Engineer: How does a binder hold a site made largely of loops rich in proline, alanine and glycine, where much of what is on offer is backbone and small nonpolar surfaces?

The target is a DUF4440 domain-containing protein from Rhizobiaceae: MAEDFWKFEQSLWVEGTPAYEKLLHPNCIMVFPAPAGIMGAEAVLNGIDGAPRWLSVKLDEQSSLEANGETVILAYRAEGRRQGSPAYWAFCSSTYVRHAGEWRIIQHQQTPIA

The starting minibinder has 68 residues: MKKKKETFMEMIKRKLLEELQGMSAEEATKFKEEVVKYGRFFFTEEQKKELLEVLEDFLREVRRRERR

Predicted starting complex, target first:
Amino acid sequence: MAEDFWKFEQSLWVEGTPAYEKLLHPNCIMVFPAPAGIMGAEAVLNGIDGAPRWLSVKLDEQSSLEANGETVILAYRAEGRRQGSPAYWAFCSSTYVRHAGEWRIIQHQQTPIA
Amino acid sequence: MKKKKETFMEMIKRKLLEELQGMSAEEATKFKEEVVKYGRFFFTEEQKKELLEVLEDFLREVRRRERR
């Protein structure tokens, strides 16, 4: 019965477009460092299609909150790795809402760690 | 009628120019530093070069304007 939201979150990092097609809410808003900035769902899908893939991600310091039985908030520290780059670290949040029997992400934000 | 689909880099460059609008040379220089700092994580080397070209073109233009 309990959904594994950390599995959903992991898939959005490492699987890219297929995961977004299943999990992205049409009204989703995501916030990234400049210049990407604030992106709606259409922009997010466009960005994922054209962006480098994450090879792996660790989701540490996991925290979750079920707000009203139809809303789940995740907070965590991400450690992402791509080919040929240093590790990327960020504090993140994500919000999932239940819609017609499915969970979809409606909010995500990354705060990079220097 | 169909809208032309914006590519990822076209979207990023448009957002970059929107952020730069109205900045002084000093402000744009600081903003460029932020883009370089975080761009290493999100963009390929080729994509970073494209963004730097946009930033340098803007800086050249605003510096020319400020010298008047």

Analyst: Both the structures and the binding effects here are computed, not measured. Each step is compared with the template, the best design so far.

Engineer: How would you categorise M11S/I12E/F42Y?

Analyst: Strongly affinity-reducing, by prediction. In helix 1, Met11 rests on target Ala43 and Ile12 on target Pro35 and Ala36, while Phe42 in helix 2 meets target Pro33 and Tyr88. The variant cannot be placed reliably. Added polarity probably suits these nonpolar contacts poorly, though no single mutation can be blamed.

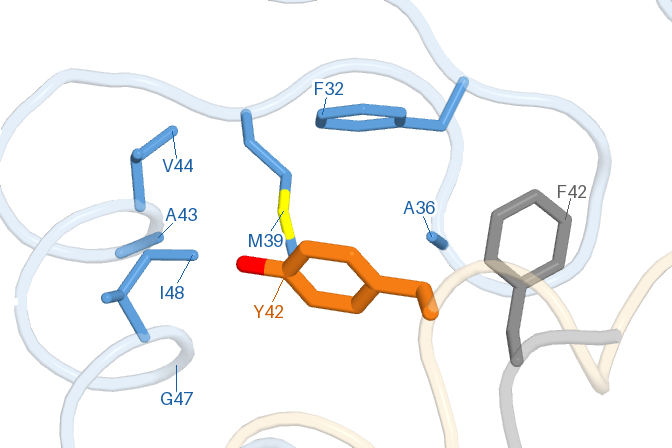
F42Y near target Phe32, Met39 and Ile48, with the old side chain gray, the new orange and target residues blue. Throughout, dashed lines are the polar contacts of just the one model drawn; the text follows the consensus of the predictions, so the two can differ.

Engineer: After F8Y, does the binder bind more or less avidly?

Analyst: Apparently neither; predicted binding is about unchanged. Either ring, projecting from helix 1, lies against target Gly47, and the hydroxyl adds no contact.

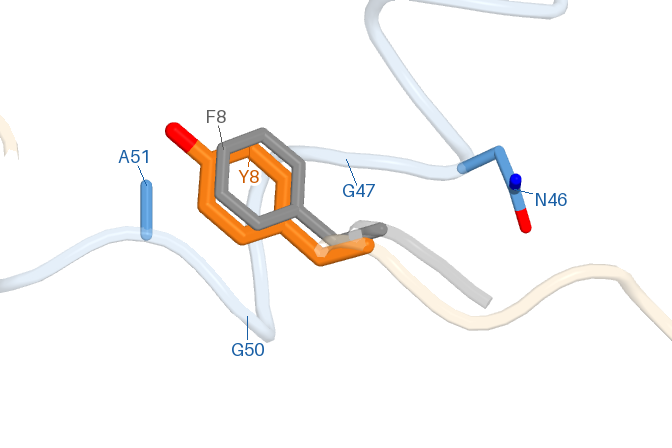
F8Y beside target Asn46, Gly47 and Gly50.

Engineer: Would K15D/F42Y bind any differently from the template?

Analyst: Yes, more weakly, as modelled. Lys15 in helix 1 hydrogen-bonds to the backbone of target Ile38. Aspartate cannot donate that bond, which may matter, but the variant's placement is uncertain and binder Phe42 changes too.

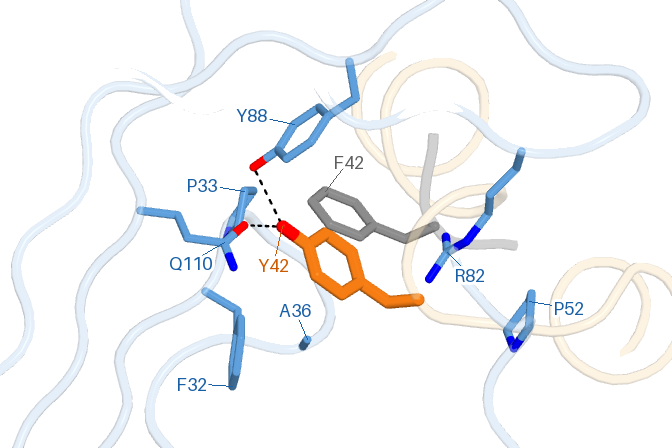
F42Y among target Phe32, Pro33 and Tyr88.

Engineer: What's the verdict on K15L alone?

Analyst: Unfavourable, with weaker predicted binding. No dependable pose emerges, but leucine lacks the amino group that reaches target Ile38, suggesting that the hydrogen bond is useful.

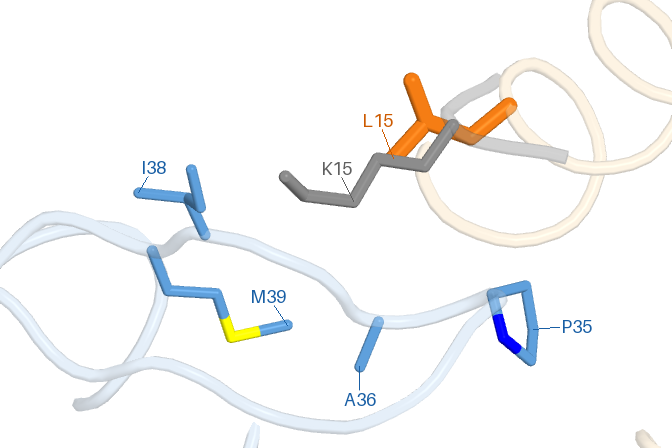
K15L near target Ala36 and Ile38.

Engineer: Would L51I disrupt binding?

Analyst: No, computed binding looks undisturbed. Leu51 in helix 3 only grazes target Pro35, so little seems lost when isoleucine makes no lasting contact. The starting design remains the template.

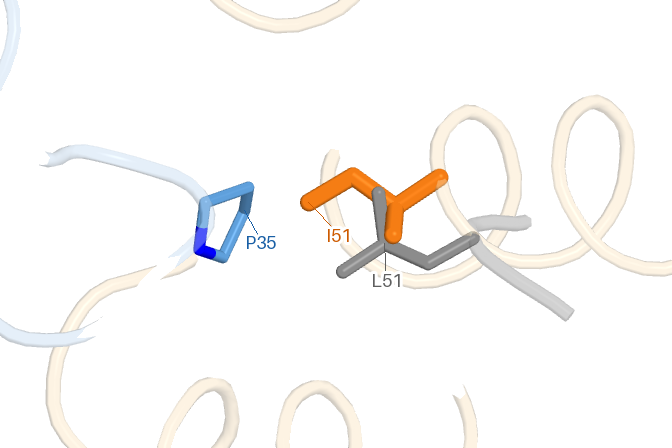
L51I with target Pro35.

Engineer: If the E19Q/Y38W variant were made, would it lose grip?

Analyst: No, its grip is expected to tighten greatly, and it becomes the template. Glu19 in helix 1 has no stable partner, whereas glutamine lies against target Pro35 and hydrogen-bonds to its backbone. An amide can donate to a carbonyl, which a carboxylate cannot. In helix 2, Trp38 keeps tyrosine's contacts with target Pro33 and Pro112, and its larger ring also reaches target Tyr88 and Ala114. Either mutation or both could supply the gain.

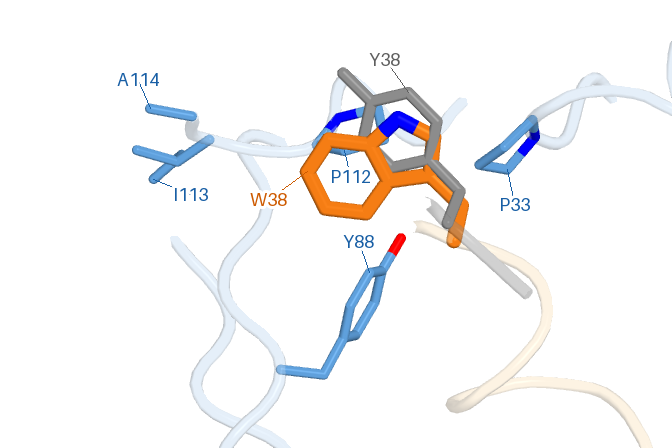
Y38W with target Pro33, Tyr88, Pro112 and Ala114.

Engineer: Is V35F/F43L affinity-enhancing, reducing or neutral?

Analyst: Sharply reducing, in the prediction. Val35 in helix 2 and Phe43 in the following loop both touch target Pro35. Binder Phe35 still does, but Leu43 merely brushes target Pro52, while binder Met11 picks up target Met39. Crowding at position 35 or the lost ring at 43 could be responsible.

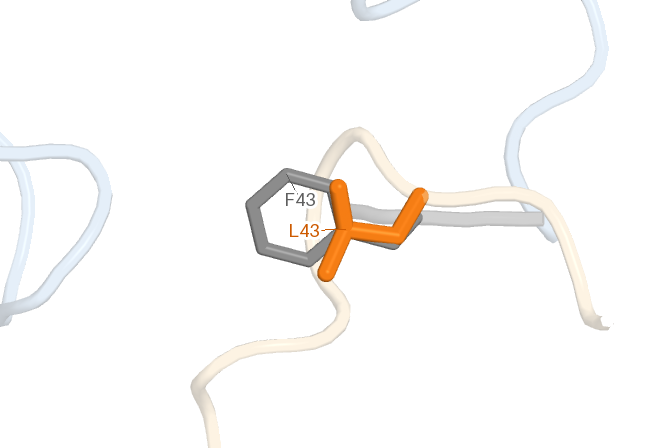
F43L, with the old binder overlaid on the new pose and no target residue close enough to draw.

Engineer: Does F41Y make binding more or less avid?

Analyst: More avid, the prediction says, so it joins the template. Phe41 in helix 2 contacts target Ala87 and Tyr88, and its backbone hydrogen-bonds to target Arg82. Tyrosine retains all that, adds packing against target Trp54, Ser85 and Pro86, and hydrogen-bonds to the backbone of target Pro86 and Ala87. Unlike at position 8, the hydroxyl finds partners, which likely explains the gain.

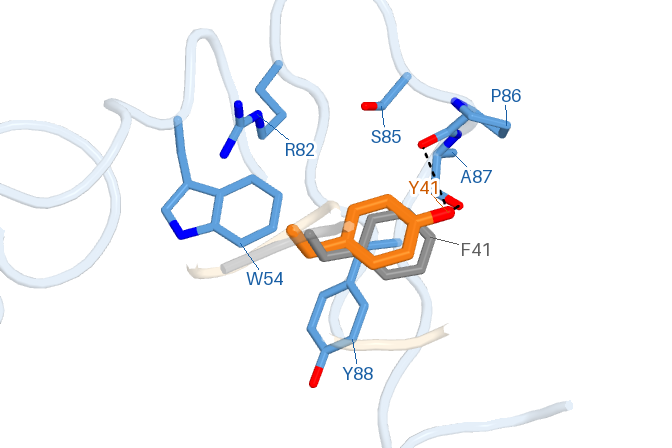
F41Y among target Trp54, Arg82, Pro86, Ala87 and Tyr88.

Engineer: Would K2M/K15H/F58Y change the binding?

Analyst: Yes, it is predicted to weaken. Binder positions 2 and 58 have no persistent target contact before or after. Lys15 in this template bonds to the backbone of target Ala36 and Ile38, but the shorter histidine reaches only Ala36. That is the likeliest cost, even though binder Met11 gains target Met39.

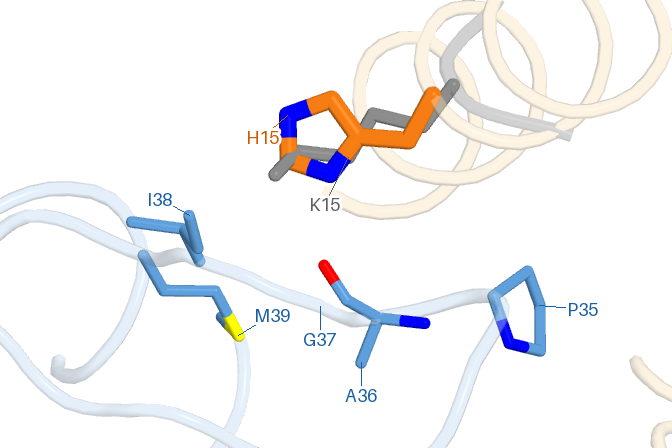
K15H beside target Ala36, Gly37 and Ile38.

Engineer: And the verdict on K15V/R40L/F43L?

Analyst: Very unfavourable, with much weaker computed binding. The mutations replace the donor at 15, the helix 2 arginine lying on target Pro86, and the ring on target Pro35. Without a trustworthy pose, the contacts cannot show which loss matters most.

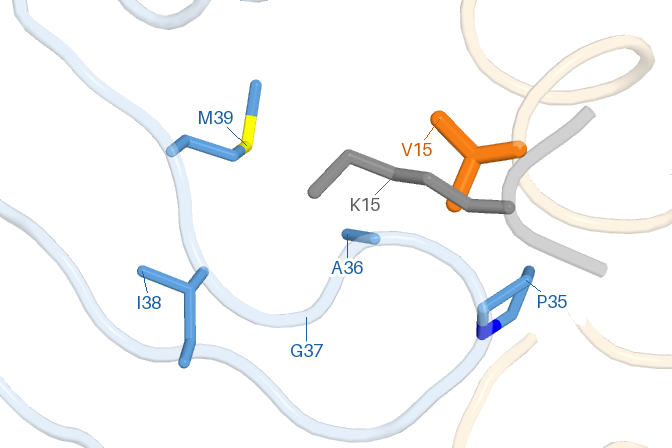
K15V near target Pro35, Ala36 and Ile38.

Engineer: Would Y41E/F42Y/F43E disrupt binding?

Analyst: Yes, severely, as modelled. Binder Glu41 keeps only target Trp54 and Arg82. Binder Tyr42 leaves target Pro33 and Tyr88 for Phe32 and Met39, and binder Glu43 scarcely reaches target Pro35 and Arg82. Carboxylates probably substitute badly for rings against these prolines.

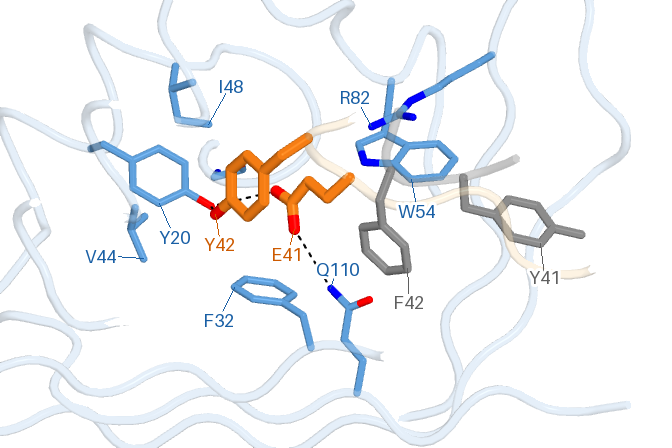
Y41E/F42Y near target Phe32, Trp54 and Arg82, with the old binder overlaid on the new pose.

Engineer: Would K2M/K5G/R40Q loosen the grip?

Analyst: No, the predicted grip tightens, making this the template. In the binder's opening loop, Met2 settles against target Glu42, Ala43 and Asn46, where lysine has no steady hold, and Met1 gains target Gly40. Gly5 gives up lysine's salt bridge to target Glu42, and Gln40 only skims the region around target Pro86. The new packing may outweigh those losses. However, Met2 makes no such contact in K2M/K15H/F58Y, so perhaps it needs glycine's flexibility.

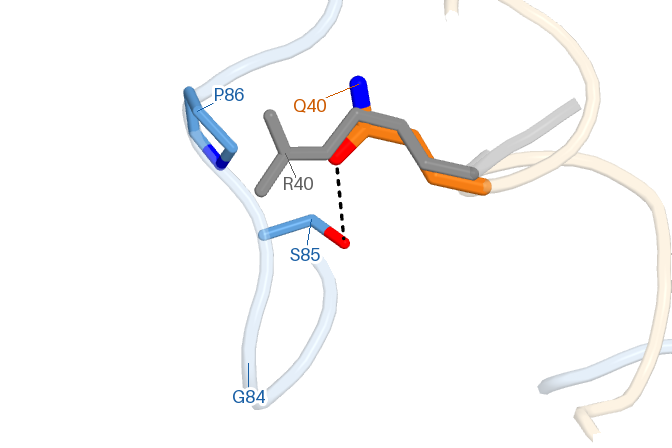
R40Q beside target Gly84, Ser85 and Pro86.

Engineer: Which category fits K15R/F31L/Y41R?

Analyst: Affinity-reducing, by a large computed margin. Binder Arg15 preserves lysine's hydrogen bonds, but in helix 2, Leu31 hardly reaches target Ala34, which phenylalanine covers. Binder Arg41 keeps target Arg82, Ala87 and Tyr88 while losing Trp54, Ser85 and Pro86. Binder Gln19 also loses its packing on target Pro35. The missing rings seem the likelier cause.

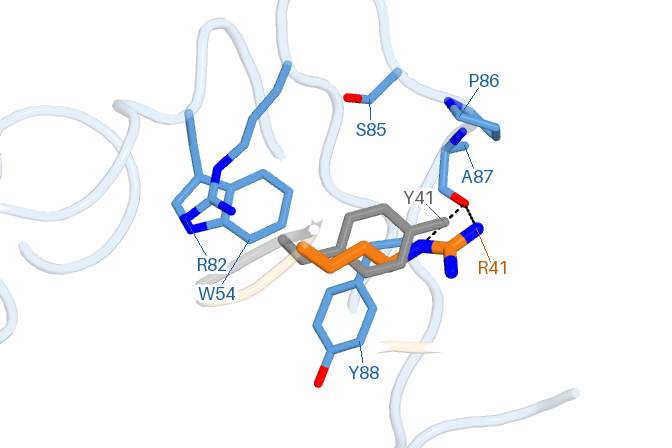
Y41R among target Trp54, Arg82, Ala87 and Tyr88.

Engineer: After Q40M/F43V, is binding more or less avid?

Analyst: Less avid, by prediction. Position 40 stays peripheral, and binder Val43 trades target Pro35 for a glancing touch on Pro52. Binder Trp38 and Phe42 gain some contacts, but Trp38 loses target Tyr88, and binder Tyr41 loses target Ser85 and its bond to Pro86. Shrinking position 43 may unsettle its neighbours.

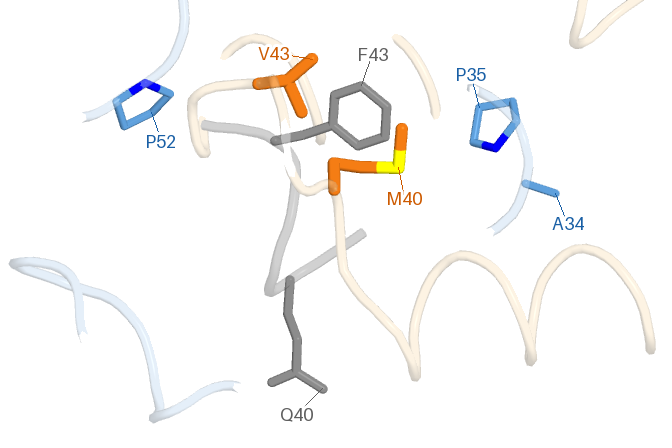
Q40M/F43V with target Ala34, Pro35 and Pro52, the old binder overlaid on the new pose.

Engineer: Would F8M/Y41F/F43I bind differently from the template?

Analyst: Yes, far more weakly, as modelled. The pose shifts. Binder Phe41, lacking the hydroxyl, leaves the target's Pro86 loop for Trp13, Phe32 and Ile48. Binder Met8 loses target Asn46, Ile43 and Leu16 come off target Pro35, and the opening methionines shed contacts. The new packing apparently fails to compensate.

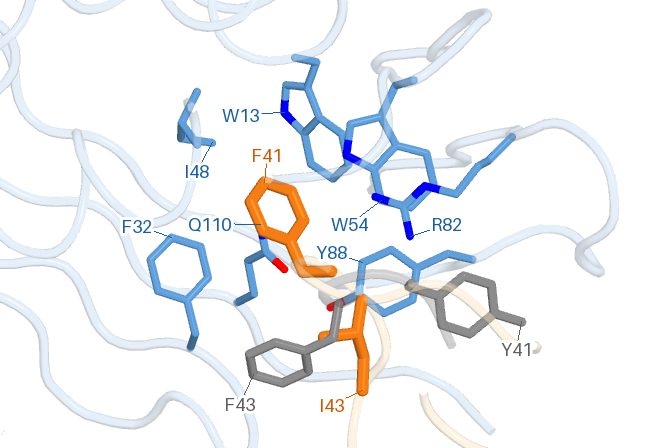
Y41F/F43I near target Trp13, Phe32, Trp54 and Arg82.

Engineer: What's the verdict on L16A?

Analyst: Neutral: predicted binding is about the same, and the template stands. Alanine in helix 1 still touches target Pro35. Binder Ile12 and Phe43 lose that proline, however, and the contacts don't explain why this costs so little.

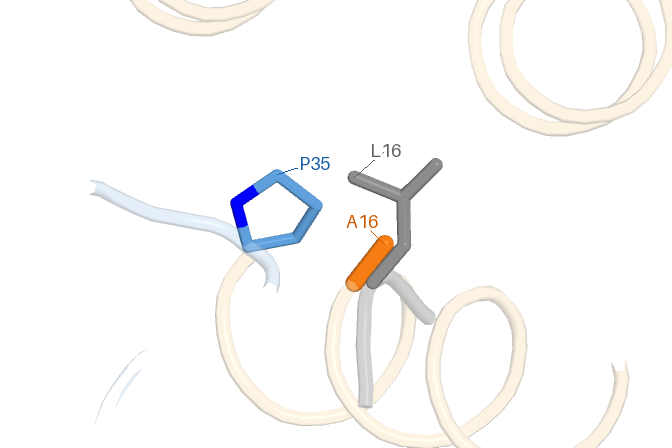
L16A beside target Pro35.

Engineer: Would Q40D/F42L disrupt binding?

Analyst: Yes, weaker binding is expected. Binder Asp40 remains marginal, while Leu42 keeps target Pro33 but loses target Tyr88, and binder Met1 slips off target Gly40. Losing the contact between aromatic rings is a plausible cause, though the added charge may contribute.

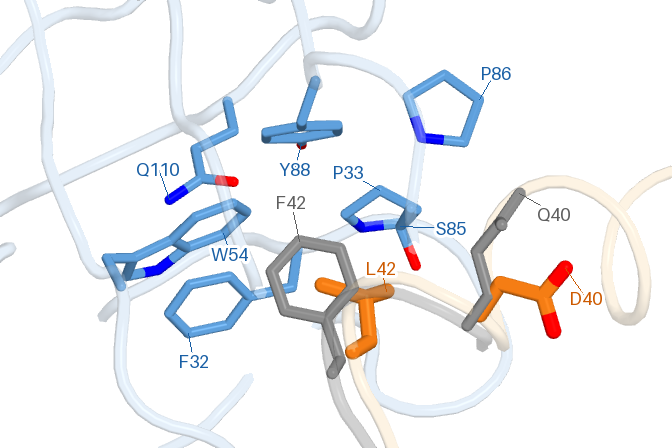
Q40D/F42L with target Pro33, Ser85 and Tyr88.

Engineer: Which design comes out best overall?

Analyst: The one carrying K2M/K5G/E19Q/Y38W/R40Q/F41Y, predicted to bind far better than the start: MMKKGETFMEMIKRKLLEQLQGMSAEEATKFKEEVVKWGQYFFTEEQKKELLEVLEDFLREVRRRERR

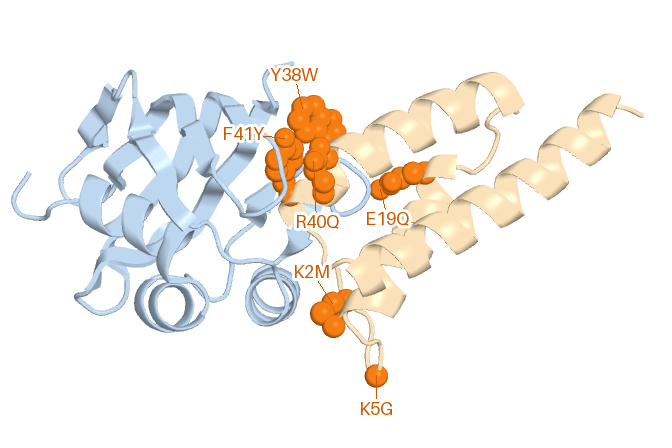
The final complex, with the target pale blue, the binder pale orange and side chains that differ from the start as orange spheres.

Engineer: So what does this target want from a binder?

Analyst: The predictions favour rings against its prolines and hydrogen-bond donors for its loop backbone. Single mutations give the clearest support to binder Tyr41, bonding to target Pro86 and Ala87, and binder Lys15, reaching target Ala36 and Ile38. Binder Gln19 and Trp38 are favoured together, the amide at target Pro35 and the broad ring across target Pro33, Tyr88 and Pro112. Binder Met2, Gly5 and Gln40 likewise help as a set.

Combined mutations suggest, less firmly, keeping phenylalanine at binder positions 31, 42 and 43, valine at 35, and nonpolar side chains at 11 and 12. There is latitude for tyrosine at 8, alanine at 16 and isoleucine at 51. The predictions argue against shortening Lys15, or replacing the rings at 41 to 43 with charged or smaller aliphatic side chains.